# A nanobody on the helical face of KS4_10120

The binder covers a surface made of the target's last helix, the loop leading into it, and neighbouring patches that include loops near the N-terminus. The target is the UPF0235 protein KS4_10120 from Planctomycetota, and the binder is a nanobody (VHH).

Target sequence: MTESPHIITQPDDTTLLVRIKVVPNASRTKIVGRLGDRIKIAVAAPPEAGKANKQIIALLAKTLKLPKKQIEIDTGHTQPQKTIRINTLTPATAHDLLKSHLKTK

Starting nanobody: QVKLEESGGGLVQAGGSLRLSCAASGSTSGITAMGWFRQAPGKEREFVADIGFLMGYRYYADSVKGRFTIYRDNYKNTVYLQMNSLKPEDTAVYYCNALDHAARRLYWGQGTQVTVSS

Here is the predicted structure of the unmutated complex.
């Protein structure tokens, strides 16, 4: 079946982009699932950008089995809708690693 | 130490078809995905398609959806790009790549030229 092409995109030969939606003030930090063209991520932090963003990067690094330095906020540093920039990853491999978390609710 | 070898490029008239092949050799057991990028003269290299080795998920750039199909040989570390309804704007050097995720290594082929004449 066709995946949503906008969740994971490859804008150049080194950069993968992943679109997310953040829910702050959760009881713990986790990937919740897929919501339209975004991955929904709950964070156990207030909405203030520094704390939530740090938790998001740590969660994604663990999930994608990458060093944190390869994961950055590309856009939406202070917004719940964010785009994450990841180096040295491809769409199909990213999907395989996120698959167990990408169930539709 | 993965070596990628592309083949199948050439000259074709608009509306025609070509099939590209990319064979991976060497230490290939860690490859998690293979795919294709292309670079036209004066442009940046752009994503075309990839396929995952675990679940077989396929991704395509919007510009090639419905015309190109990526698929994998079940018995080899070889991927193919079937290119149908070719257009002059598909003219480019096509590069195969492969990701070994655990090693954090992205390998590239040397490319194969595709030229679509009007």
């Amino acid at each position: 079946m066709t995946e949503s092409p906008h969740i994971i995109t490859q804008p150049d030969d080194t950069t993968l982009l992943v679109r997310i939606k953040v829910v702050p003030n959760a009881s713990r930090t986790k990937i919740v699932g897929r919501l339209g063209d975004r991955i929904k991520i709950a964070v156990a932090a207030p909405p203030e950008a520094g704390k939530a963003n740090k938790q998001i990067i740590a969660l994604l690094a663990k999930t994608l089995k990458l060093p944190k330095k390869q994961i950055e906020i590309d856009t939406g540093h202070t917004q719940p809708q964010k785009t994450i920039r990841i180096n040295t990853l491809t769409p199909a491999t990213a999907h395989d690693l996120l698959k167990s978390h990408l169930k539709t609710k | 130490q993965v070596k990628l070898e592309e083949s199948g490029g050439g000259l074709v008239q608009a509306g025609g078809s070509l099939r590209l092949s990319c064979a991976a050799s060497g230490s290939t057991s860690g490859i998690t995905a293979m795919g294709w990028f292309r670079q036209a003269p004066g442009k940046e290299r752009e994503f075309v398609a990839d396929i995952g080795f675990l679940m077989g998920y396929r991704y395509y750039a919007d510009s090639v959806k419905g015309r190109f199909t990526i698929y994998r040989d079940n018995y080899k570390n070889t991927v193919y790009l079937q290119m149908n309804s070719l257009k002059p704007e598909d003219t480019a050097v096509y590069y195969c790549n492969a990701l070994d995720h655990a090693a954090r290594r992205l390998y590239w082929g040397q490319g194969t030229q595709v030229t679509v004449s009007s």

Numbering runs sequentially along each chain, without an antibody scheme. All structures and binding effects here are model predictions, not experimental findings. Each design is built on the baseline, the best design so far, and its mutations carry forward only if it improves on that baseline.

## Design 1

In the binder, A33 (CDR1) grazes target T90, A92 and T93, while Y57 (CDR2) rests on target H95 and K99. Is the predicted effect of A33→H with Y57→E positive, negative or null?

Strongly negative, and no reliable pose emerges. Histidine may crowd a tight spot, or glutamate may be a poor substitute for an aromatic surface.

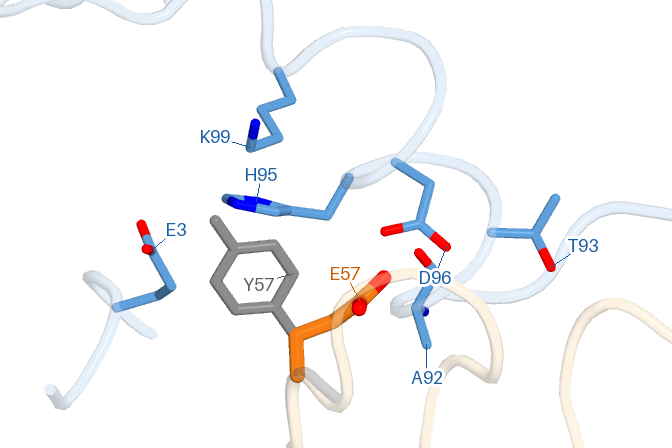
Y57→E, laid onto the earlier pose near target H95, D96 and K99, with the old side chain gray, the new one orange and target residues blue. Only one of the repeated predictions is pictured each time, with dashes for its possible hydrogen bonds; the text counts only contacts that most of the models share.

## Design 2

Binder D50 (CDR2) contacts target P91 and A92, hydrogen-bonding to the A92 backbone, and R104 (CDR3) lies against target L66 and P67. Are D50→P and R104→L bad news for binding?

Yes, very bad news in the model, which cannot place the binder with confidence. Proline cannot make aspartate's side-chain hydrogen bond, and leucine lacks arginine's reach; either could matter.

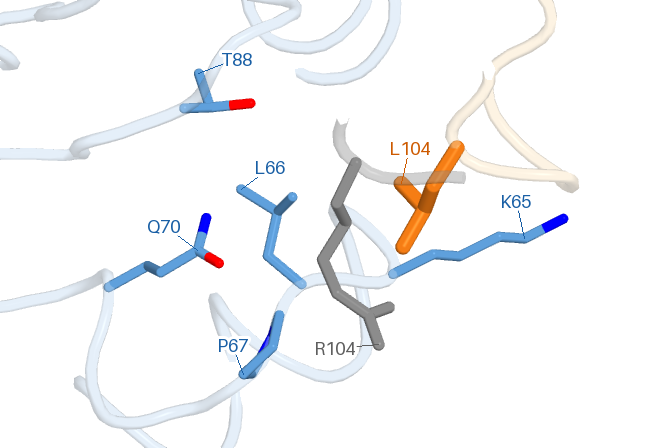
R104→L near target L66, P67 and Q70.

## Design 3

Binder H101 (CDR3) hydrogen-bonds to the backbone of target L64 and nestles against L66, T93 and L97. Does the H101→N variant bind more tightly than the baseline?

No; predicted binding is far weaker, with no dependable pose. Asparagine can hydrogen-bond, but probably lacks the reach and flat ring to fill this partly hydrophobic site.

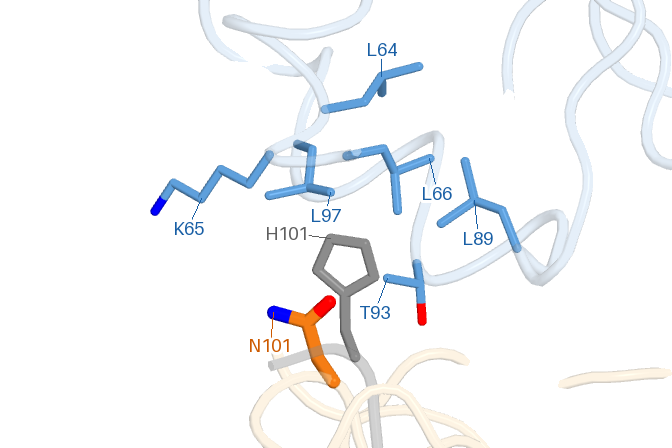
H101→N, laid onto the earlier pose among target L64, L66, T93 and L97.

## Design 4

Binder D50 meets target P91 and the A92 backbone at the start of the helix. How does D50→P alone affect the bound state?

The modelled complex is greatly destabilised, and its pose is uncertain. This mutation would therefore suffice to explain design 2. Proline probably forfeits the hydrogen bond and may distort the binder's strand.

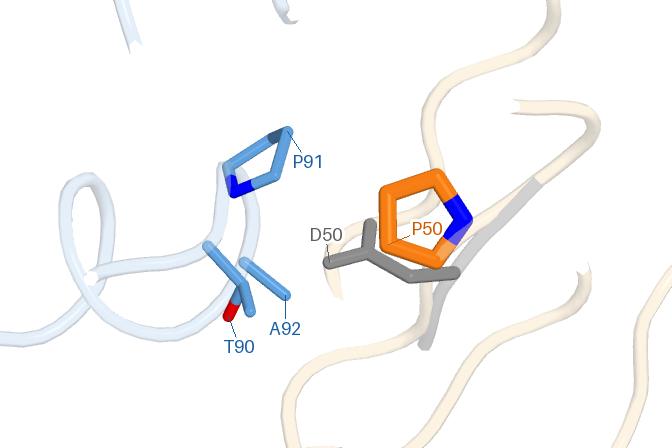
D50→P, laid onto the earlier pose beside target T90, P91 and A92.

## Design 5

Binder L99 (CDR3) sits against target L89, T90 and T93. Is L99→I likely to gain or lose affinity?

It is predicted to lose a great deal, and no convincing pose is found. Isoleucine is as hydrophobic as leucine but branches nearer the backbone, which suggests that shape matters here.

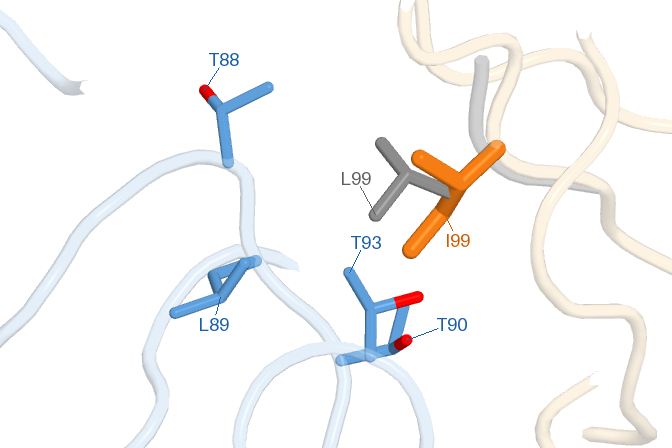
L99→I, laid onto the earlier pose beside target L89, T90 and T93.

## Design 6

Binder Y57 leans on target H95 and K99, while A103 (CDR3) has no lasting target contact. Is the computed effect of Y57→F with A103→L positive, negative or null?

Positive, and both mutations join the baseline. F57 keeps the H95 contact, L103 makes no consistent contact, and binder R104 gains a hydrogen bond to target Q70. CDR3 may settle differently, but the contacts do not reveal which mutation helps.

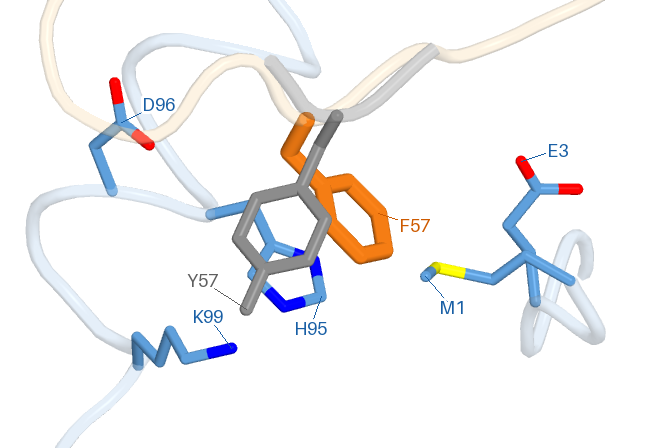
Y57→F near target H95, D96 and K99.

## Design 7

Binder A33 only brushes target T90, A92 and T93. Is A33→S bad news for binding?

No, the prediction is good news, and S33 enters the baseline. Serine hydrogen-bonds to target T90 and T93. Its hydroxyl apparently supplies a partner for these threonines while adding very little bulk.

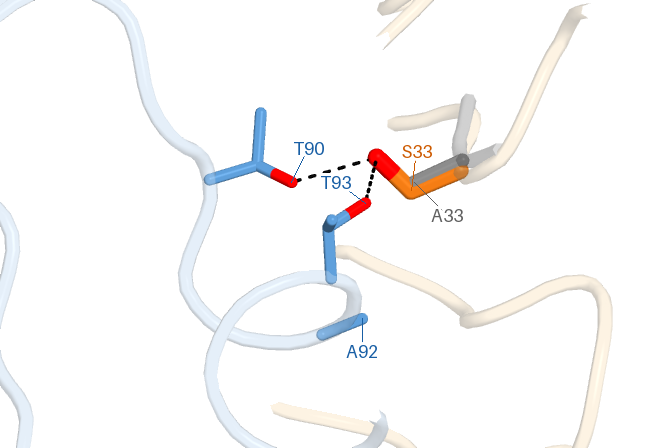
A33→S beside target T90, A92 and T93.

## Design 8

Binder Y59 (CDR2) spans target I8, P91, A92 and H95, hydrogen-bonding to H95, and binder L99 touches target L89, T90 and T93. With Y59→S and L99→M, does the binder hold more tightly?

No; binding is expected to be much weaker. S59 merely skims P91, and M99 keeps L89 and T90 but loses T93. Both losses of packing plausibly contribute.

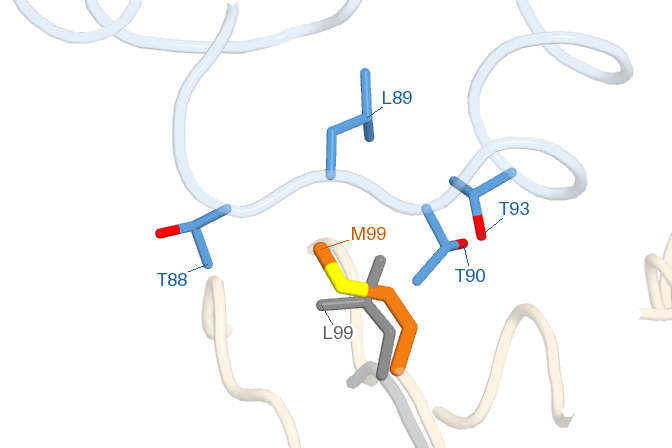
L99→M beside target L89, T90 and T93.

## Design 9

Binder H101 combines a hydrogen bond to the target's L64 backbone with packing against L66, T93 and L97. What does H101→L do to the bound state?

It destabilises the predicted complex. Leucine touches target K65 and T93, giving up the hydrogen bond, L66 and L97. Together with asparagine's result, this suggests that the site needs histidine's shape and polarity combined.

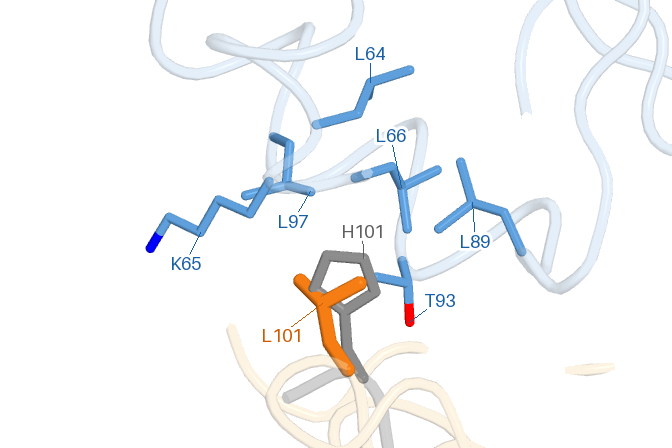
H101→L among target L64, K65, L66, T93 and L97.

## Design 10

Binder Y59 covers target I8, P91, A92 and H95, while L106 (CDR3) lightly touches target D13 and T90. Should Y59→K with L106→I gain or lose affinity?

A large loss is predicted. K59 trades I8 for target Q10 and still hydrogen-bonds to H95, while I106 meets target L89. The pose shifts, however: binder T32 loses its hydrogen bond to T93, S33 loses its bond to T90, and binder E46 approaches the like-charged target D13. These knock-on changes may explain the loss.

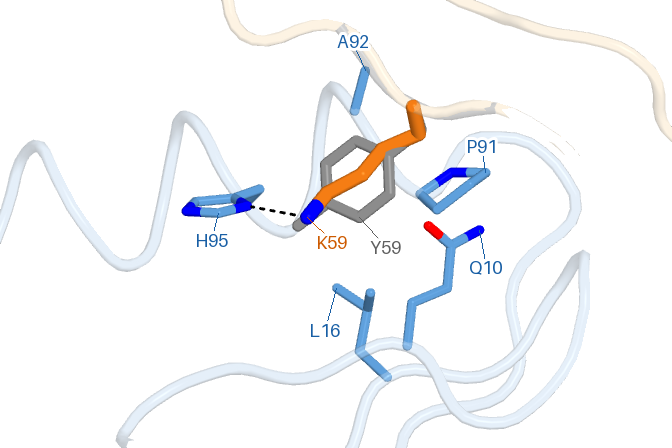
Y59→K near target Q10, P91, A92 and H95, with the old binder laid onto the new pose.

## Design 11

In the binder's CDR2, I51 grazes target A92, and M55 lies on target D96 and K99. Is the modelled effect of I51→P with M55→L positive, negative or null?

Sharply negative, with no trustworthy pose. Proline may disrupt the strand supporting CDR2, though leucine's share cannot be separated.

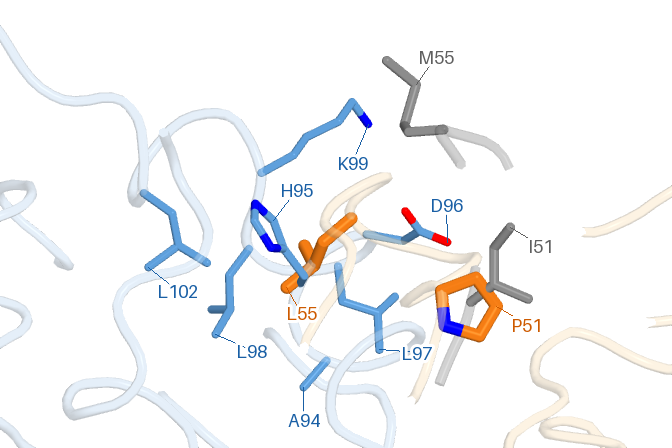
M55→L and I51→P, laid onto the earlier pose near target H95, D96 and K99.

## Design 12

Binder D50 hydrogen-bonds to the target's A92 backbone, and L106 has only faint contact with target D13 and T90. Do D50→L and L106→H spell trouble for binding?

Yes, serious trouble in the prediction, and the pose is unresolved. Like proline, leucine offers no side-chain partner for that backbone, although H106 could also be responsible.

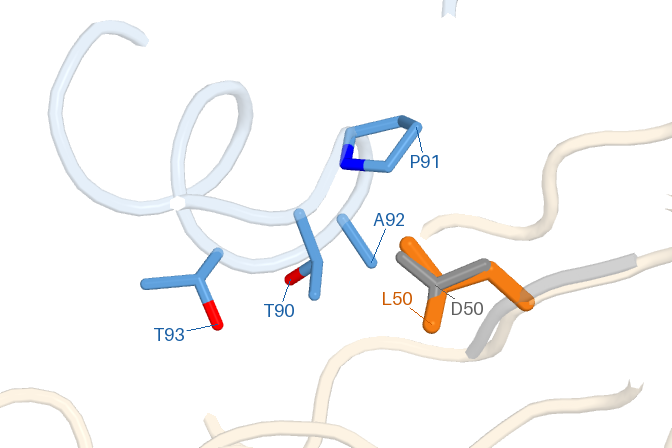
D50→L, laid onto the earlier pose beside target P91, A92 and T93.

## Design 13

Binder S33 hydrogen-bonds to target T90 and T93. Does S33→F bind more tightly than the baseline?

No; computed binding is far weaker, and the binder finds no secure placement. Phenylalanine removes the hydroxyl and is probably too large, as histidine may be in design 1.

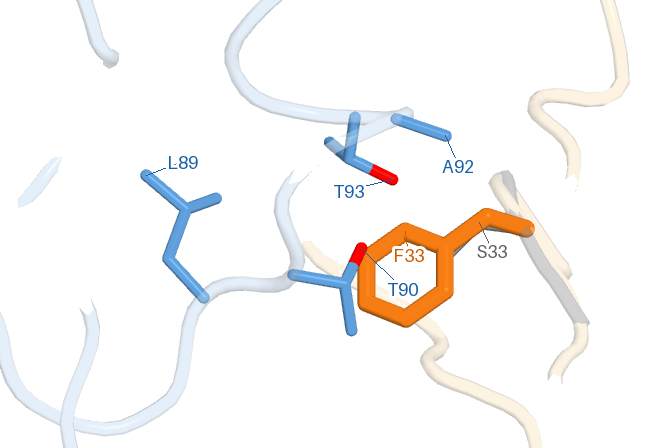
S33→F, laid onto the earlier pose beside target T90, A92 and T93.

## Design 14

Binder L54 (CDR2) rests on target D96, and Y59 contacts target I8, P91, A92 and H95, with a hydrogen bond to H95. How do L54→F and Y59→F affect the bound state?

Its predicted stability is about the same, so the baseline stays. F54 only brushes D96, while F59 retains P91, A92 and H95 without the hydrogen bond or I8. The ring at 59 seems more important than its hydroxyl, unless the mutations offset each other.

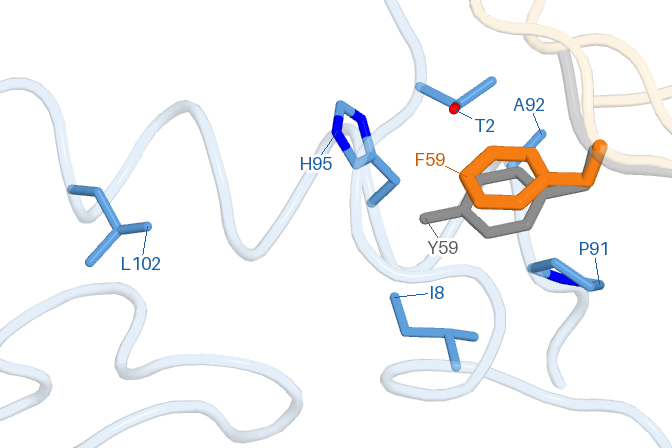
Y59→F near target I8, P91, A92 and H95.

## Design 15

Binder D50 touches target P91 and A92 and bonds to the A92 backbone, while M55 lies across target D96 and K99. Is D50→N with M55→Y likely to gain or lose affinity?

The model expects a gain, and both mutations enter the baseline. N50 preserves the A92 hydrogen bond without a charge. Y55 keeps methionine's packing partners and adds a hydrogen bond to target S100 and a backbone hydrogen bond with D96. These bonds plausibly help, but so might neutralising position 50.

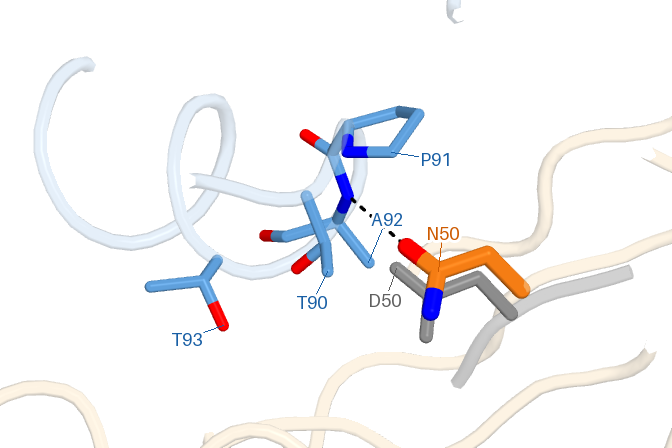
D50→N beside target T90, P91, A92 and T93.

## Design 16

Binder F53 (CDR2) skims target D96, while Y55 covers target D96 and K99 and hydrogen-bonds with D96 and S100. Is the predicted effect of F53→M with Y55→I positive, negative or null?

Negative. M53 makes no lasting contact, and I55 keeps the packing without the hydrogen bonds. Binder L54 also loses its backbone hydrogen bond with D96, and Y59 leaves target I8, suggesting a looser CDR2.

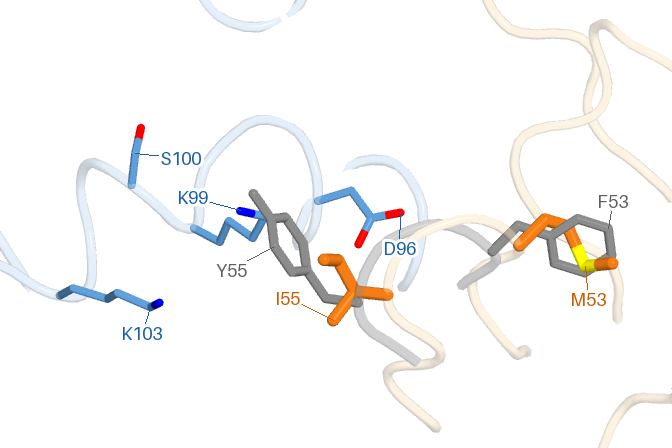
Y55→I and F53→M near target D96, K99 and S100.

## Design 17

Binder G56 (CDR2) lies at the edge of target D96, and Y59 spans target I8, P91, A92 and H95. Are G56→N and Y59→I bad news for binding?

Yes, the predicted loss is large. The binder adopts a different pose, with N56 grazing target E48 and I59 against target P24, P47 and P80. Losing either glycine's flexibility or the aromatic ring may undermine the original fit.

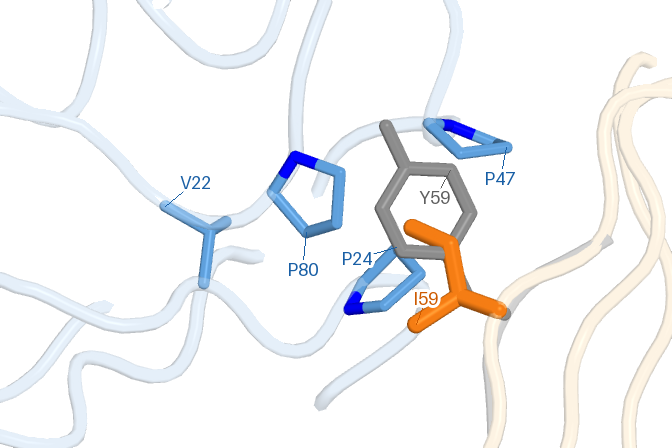
Y59→I near target P24, P47 and P80, with the old binder laid onto the new pose.

## Design 18

Binder N50 contacts target P91 and the A92 backbone, and Y55 engages target D96, K99 and S100. With N50→D and Y55→F, is binding tighter than the baseline's?

No; it is predicted to be weaker. D50 keeps the A92 hydrogen bond, while F55 still lies on D96 and K99 but loses its hydrogen bonds with D96 and S100. Binder F37 also leaves target D12. Tyrosine's hydroxyl probably matters, though the restored charge at 50 could contribute.

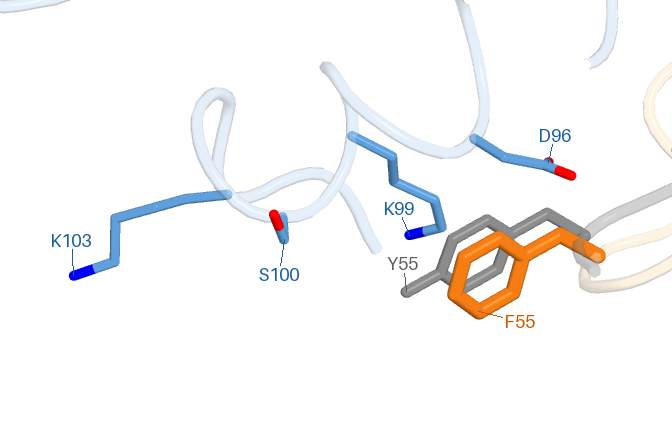
Y55→F near target D96, K99 and S100.

## What does this target want from a binder?

The best is design 15, carrying A33→S, D50→N, M55→Y, Y57→F and A103→L. Its interface is confidently modelled, and its predicted binding is far better than the starting nanobody's.

Final nanobody: QVKLEESGGGLVQAGGSLRLSCAASGSTSGITSMGWFRQAPGKEREFVANIGFLYGFRYYADSVKGRFTIYRDNYKNTVYLQMNSLKPEDTAVYYCNALDHALRRLYWGQGTQVTVSS

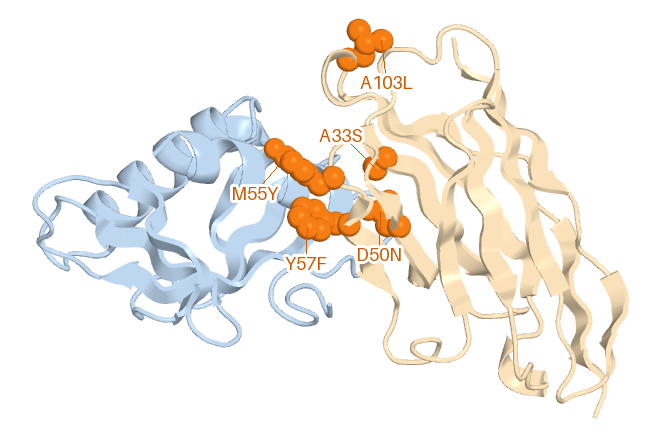
The final complex, with the target pale blue, the binder pale orange and side chains that differ from the start as orange spheres.

Where the target's helix begins, the predictions favor small polar side chains: serine at binder 33 for target T90 and T93, and asparagine or aspartate at binder 50 for the A92 backbone. Further along, they favor aromatics: tyrosine or phenylalanine at binder 59 over target P91 and H95, phenylalanine at 57, and tyrosine at 55 reaching target S100. The gains involving positions 50, 55, 57 and 103 come from pairs, so individual credit is uncertain.

In CDR3, the predictions favor leucine at 99 against target L89, T90 and T93, and histidine at 101 beside target L64, L66 and L97. Binder R104 reaches target Q70. The binder's T32 contacts target T93, and framework residues F37, R45, F47 and W108 cover the patch around target Q10 and D13, including an R45–D13 salt bridge; these positions are untested.

The predictions argue against bulk at binder 33, proline at 50, and even conservative swaps at 99 or 101. Less certainly, because the evidence comes from paired mutations, they disfavor leucine at 50, proline at 51, non-aromatic residues at 59 and losing the hydroxyl at 55.